Sequence edits to a minibinder against a glutathione S-transferase domain protein

The starting design is a 67-residue minibinder that rests its first and third helices against a helix and nearby loops of the target, a glutathione S-transferase domain protein from Alphaproteobacteria.

Target sequence: MTPAYKILTVSEWAVAEAAGLYEGSDVDRADGFIHLSTDAQLHETARKHYAGRDDLMILTLDADHPPLKALIRWEPSRGGALFPHIYGDLRTEWVMAARPASVDADGRLRIDP

Starting binder sequence: MSILYALFKIVRIAFKNGLPEKAFEIVYEFAKESKDEKERRILKEAFELLGKKAGISPEYIKEFLKR

This is the structural model for those sequences.
């Protein structure tokens, strides 16, 4: 198992859960893939992009799950580190956990149990 | 997580029955009645997302949100 994470809004997750499918944020769709983070990348992603948001969800995925793994490419981003990207839609049945979260004004990520 | 959780379960049932416009209406009516500012913000965002999935024009959705 290789954990990977998606940060999205509570509203995005609610709609995705209702539909059974998450098509990505506006940024994801513009880039052509759904952005994920590793354990090591999650806090910096939250700090850089979600500071001040109190309405987030953190999804936990297994990047080794065969139908998901078939869609994942590990690609370099700023700083040269490899980030997991989903080329396709994220089926909600692949989500292992969905935890409410917030990022304060200082960029600190808090994840509810 | 209160009433929002229950609401989105009802919306899921509407989607499963092929009624995405009904899901849209349900979220809109709750957004109008909510007095919690965070809840209203979450519901308005969900309203926009559901409207797009139902094929409702962005201009129409924008007019609704001005009410």

From binder helix 1, Phe8 meets target Ala14, while Arg12 and Phe15 meet target Ala18. Along helix 3, Ile42, Glu45, Leu49 and Leu50 cover the target between Thr9 and Val15. At the edges, binder Lys38 and Arg41 engage target Asp54, and binder Lys52 and Lys53 pair with target Asp26 and Glu23. All structures here are predicted, and the effect of each edit is inferred from those predictions rather than measured. Each mutant is built on and compared with the baseline, the best design up to that point.

The first mutant, R12I, replaces an arginine lying against target Ala18. The edit is expected to hurt. Ile12 still meets Ala18 and new contacts form elsewhere, but binder Glu45 leaves target Thr9 and Ser11. The branched side chain may seat the binder less favorably.

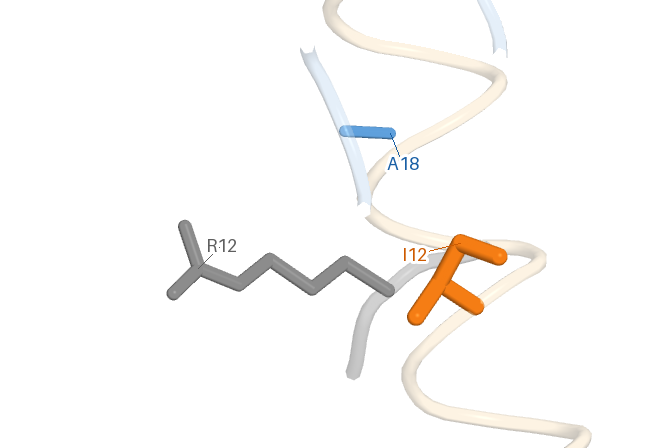
R12I beside target Ala18, with the old binder laid onto the new pose, the old side chain in gray, the new in orange and the target residue in blue. Each close-up shows one of several predicted models, with close polar atoms joined by dashes; the text follows the consensus of the predictions, so the two can differ.

F15R exchanges the aromatic ring on target Ala18 for a charged chain, and is expected to hurt. Arg15 only grazes Ala18, probably leaving its methyl group less well covered.

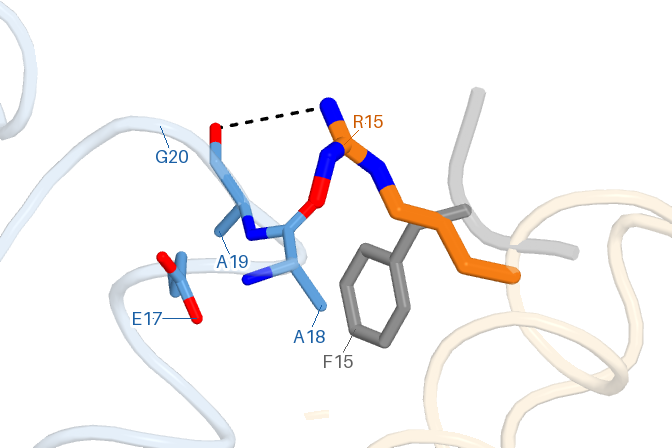
F15R with target Glu17, Ala18, Ala19 and Gly20.

A46H enlarges a helix 3 alanine that lightly brushes target Ser11 and Val15. This is expected to hurt badly. The binder can no longer be placed reliably, plausibly because a ring does not fit where the helices approach so closely.

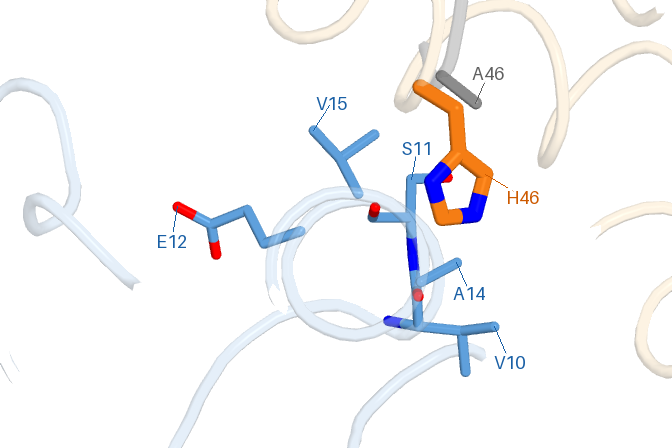
A46H laid onto the earlier design's pose, with target Val10, Ser11, Glu12, Ala14 and Val15.

E45W removes a glutamate that hydrogen-bonds to target Thr9, touches Ser11 and lies near the like charge of Asp55. The tryptophan is expected to hurt greatly. No dependable arrangement of the complex emerges, so the added bulk, the lost charge or both could be responsible.

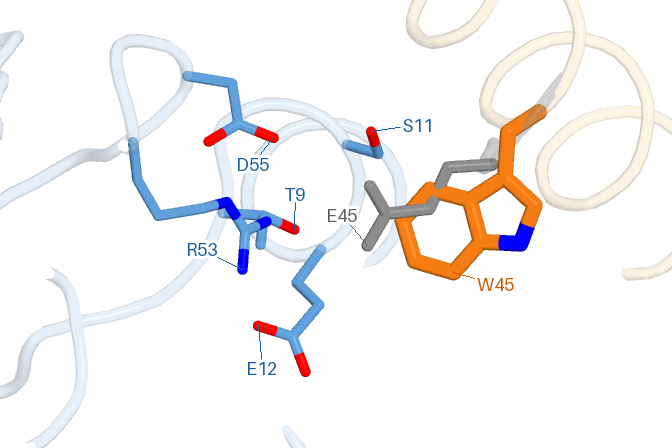
E45W with target Thr9, Ser11, Glu12, Arg53 and Asp55.

In V11W, a valine that just reaches target Ala18 becomes tryptophan. The change is expected to hurt. Trp11 makes fuller contact with Ala18, and binder Arg12 now meets target Glu17, gains that do not explain the result.

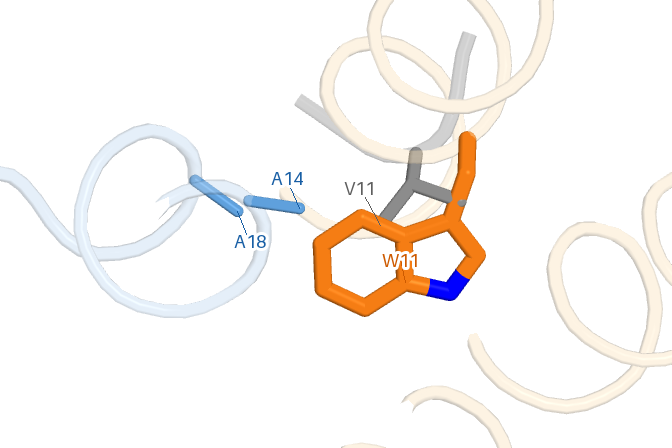
V11W with target Ala14 and Ala18.

R12A+K16R shortens the arginine on target Ala18 and replaces a lysine that has no lasting target contact. Together the edits are expected to help, and the mutant becomes the baseline. Ala12 nestles against target Glu17 and Ala18, Arg16 hydrogen-bonds to the Glu17 backbone, and binder Lys9 forms a salt bridge with Glu17. A small residue at 12 may let helix 1 settle closer, though neither edit is tested alone. Binder Glu45 leaves target Thr9 and Ser11 here too, so that loss alone is unlikely to explain R12I.

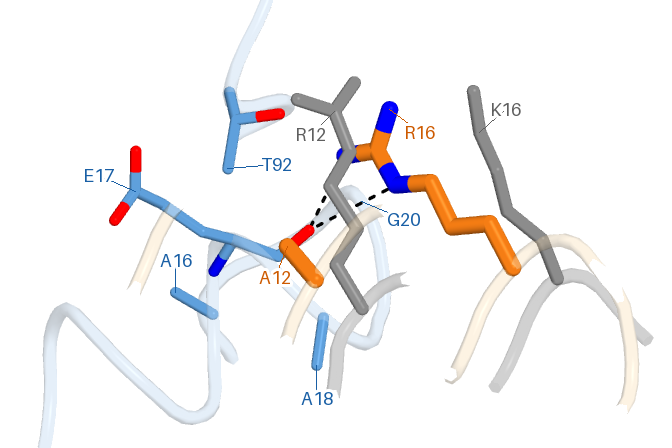
R12A+K16R with target Ala16, Glu17, Ala18, Gly20 and Thr92.

F8Q+L49G alters both contact helices: Phe8 now rests on target Val10 and Ala14, and Leu49 on target Ser11 and Val15. The pair is expected to hurt severely. The binder's placement becomes uncertain. Both edits remove nonpolar surface, and glycine may also loosen helix 3, but their shares cannot be separated.

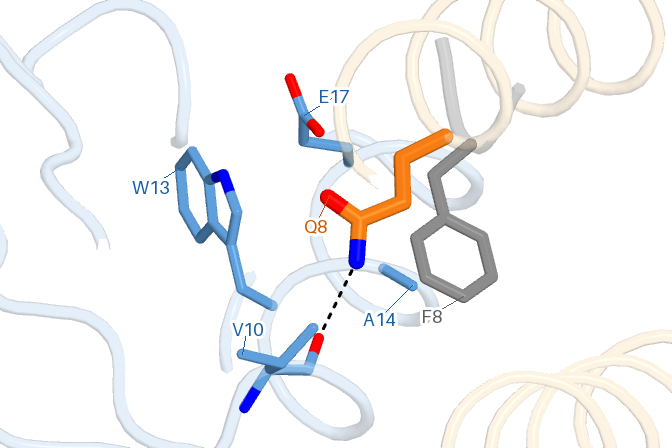
The F8Q edit with target Val10, Trp13, Ala14 and Glu17.

E45Q neutralizes a glutamate that, in this baseline, merely sits near target Asp55. It is expected to hurt. Gln45 hydrogen-bonds to target Ser11, but binder Arg41 loses a salt bridge to Asp55. Despite the apparent repulsion, the negative charge may serve to position Arg41, one helical turn away.

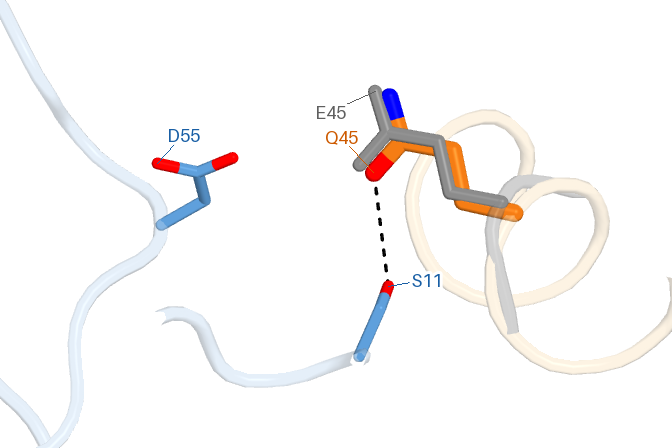
E45Q with target Ser11 and Asp55.

F15Y+I56F adds a hydroxyl to the ring on target Ala18 and changes a loop isoleucine that makes no persistent target contact. This mutant is expected to help, and both edits are carried forward. Tyr15 stays on Ala18, Phe56 remains off the interface, and binder Arg16 gains a hydrogen bond to target Thr92, while binder Arg41 and Leu50 release target Asp55 and Val15, respectively. These mixed changes offer no clear cause.

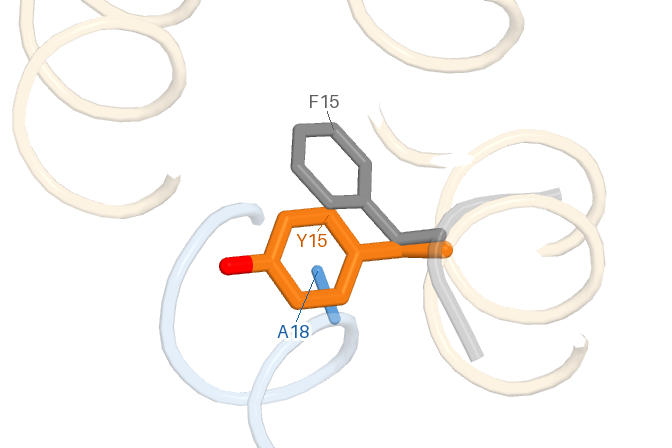
The F15Y edit with target Ala18.

L50F puts a ring in place of a leucine that only skims target Val15 and Ala18. The edit is expected to help and joins the baseline. Phe50 spreads over target Ala14, Val15 and Ala18, probably filling nonpolar space that leucine leaves open. Binder Tyr15 also reaches target Ala19 and binder Glu45 regains target Thr9, although helix 1 gives up some contacts with target Glu17 and Thr92.

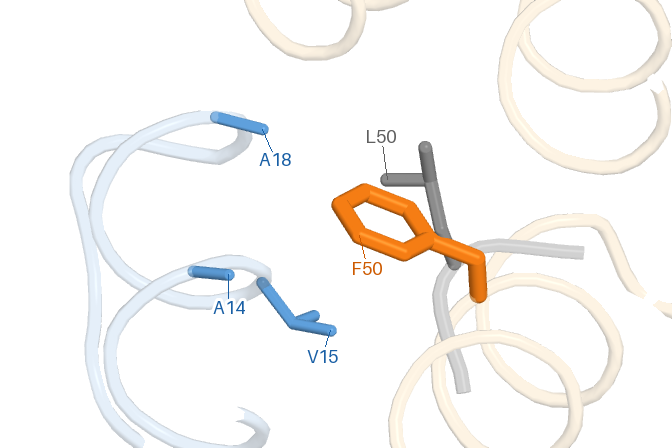
L50F with target Ala14, Val15 and Ala18.

A12Y enlarges the alanine facing target Ala18, and is expected to hurt considerably. Tyr12 covers target Ala18 and Ala19, but binder Tyr15 loses both. The new ring appears to displace its neighbor, consistent with a preference for a small residue at 12.

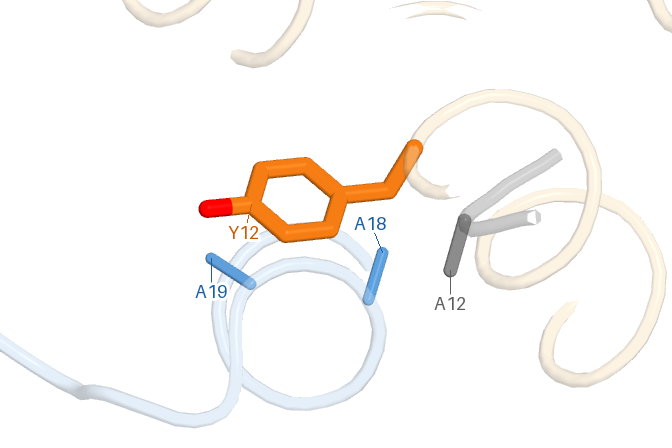
A12Y with target Ala18 and Ala19, the old binder laid onto the new pose.

L49Y+K53H changes the leucine lying across target Ser11, Glu12 and Val15, and the lysine that touches Val15 and pairs with target Glu23. The combination is expected to hurt sharply. The prediction settles on no trustworthy placement; crowding at 49 or loss of the salt bridge at 53 could be the cause.

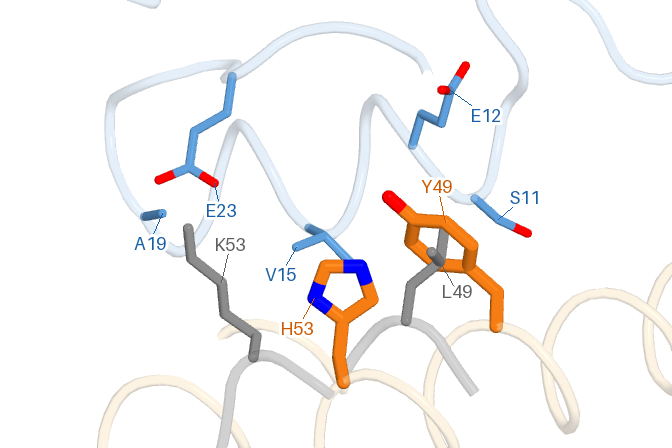
L49Y+K53H with target Ser11, Glu12, Val15, Ala19 and Glu23.

L49E+K52R makes the same leucine acidic and swaps a lysine now near target Arg29 for arginine. These edits are expected to hurt a great deal. Glu49 keeps only Val15, binder Glu45 parts from target Thr9 and Ser11, and Arg52 still faces a like charge. A carboxylate probably suits neither nonpolar Val15 nor acidic Glu12 on the target, though Arg52 may contribute.

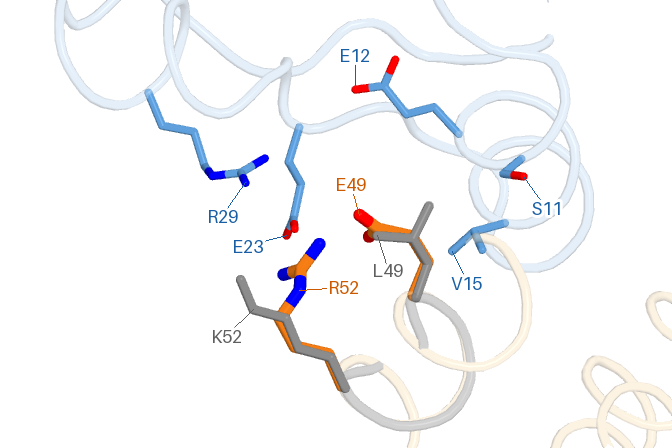
L49E+K52R with target Ser11, Glu12, Val15, Glu23 and Arg29.

L7V trims a helix 1 leucine that has no regular contact with the target. It is expected to help and is kept. Val7 also stays clear of the target, but binder Arg16 gains a hydrogen bond to the backbone of target Ala18, and binder Tyr5 leaves target Pro100. The effect is presumably indirect, perhaps through the binder's internal packing.

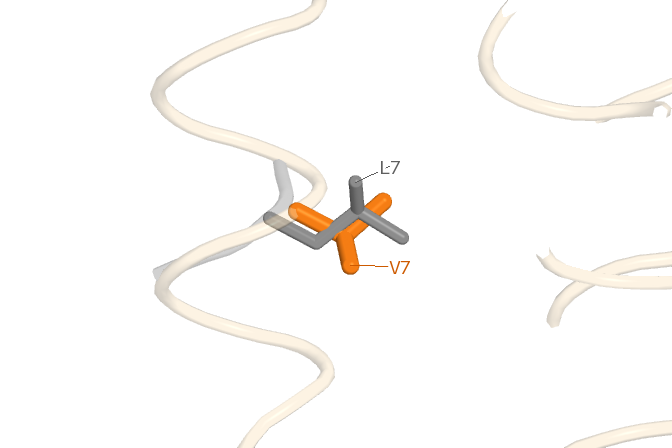
L7V, with no target residue near enough to draw.

L49R+K52Q places a positive charge at the leucine on target Ser11, Glu12 and Val15, and removes one near target Arg29. The exchange is expected to hurt. Arg49 keeps the leucine's partners and hydrogen-bonds to Ser11, and Gln52 has no stable target contact. Binder Ile42 and Glu45 lose their hydrogen bonds to target Ser11 and Thr9, respectively, with Glu45 bonding to Ser11 instead, which suggests that helix 3 sits less well.

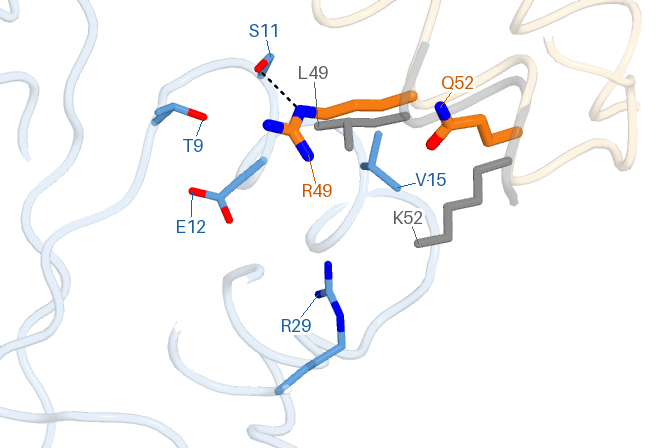
L49R+K52Q with target Thr9, Ser11, Glu12, Val15 and Arg29.

E45D shortens the glutamate that hydrogen-bonds to target Thr9 and touches Ser11. It is expected to make little difference, and the baseline retains Glu45. Asp45 lacks those contacts but remains near target Asp55. Read alongside the glutamine and tryptophan mutants, this suggests that negative charge matters more here than the hydrogen bond.

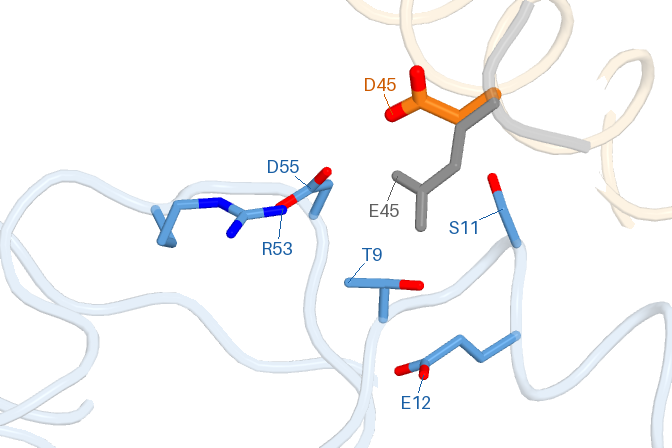
E45D with target Thr9, Ser11, Glu12, Arg53 and Asp55.

The best design overall carries L7V+R12A+F15Y+K16R+L50F+I56F. Relative to the start, these edits are expected to help greatly, and the interface is predicted with confidence.

Final binder sequence: MSILYAVFKIVAIAYRNGLPEKAFEIVYEFAKESKDEKERRILKEAFELFGKKAGFSPEYIKEFLKR

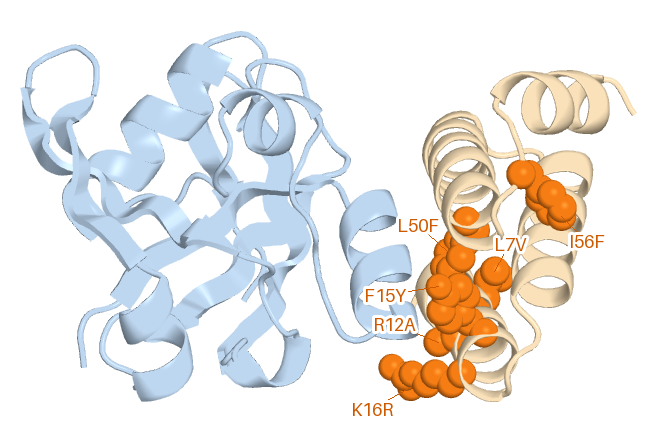
The whole final complex, with the target pale blue, the binder pale orange and side chains that differ from the start as orange spheres.

The predictions favor a binder that covers the target's nonpolar Ala14, Val15, Ala18 and Ala19 with aromatic rings at 8, 15 and 50 and leucine at 49, while keeping alanine at 12 and 46, where room appears limited. Of the rings, Phe50 has the clearest support as an improvement, since it is introduced alone. Around this core, the favored design has Arg16 bonding to the backbone of target Glu17 and Ala18, Ile42 against target Val10, an acidic residue at 45, Lys38 and Arg41 at target Asp54, and Lys53 at target Glu23. Away from the interface, valine is preferred to leucine at 7. The predictions disfavor added bulk at 11, 12 and 46, arginine at 15, loss of the acid at 45, and every tested replacement of Leu49, although each of those replacements comes with a second edit.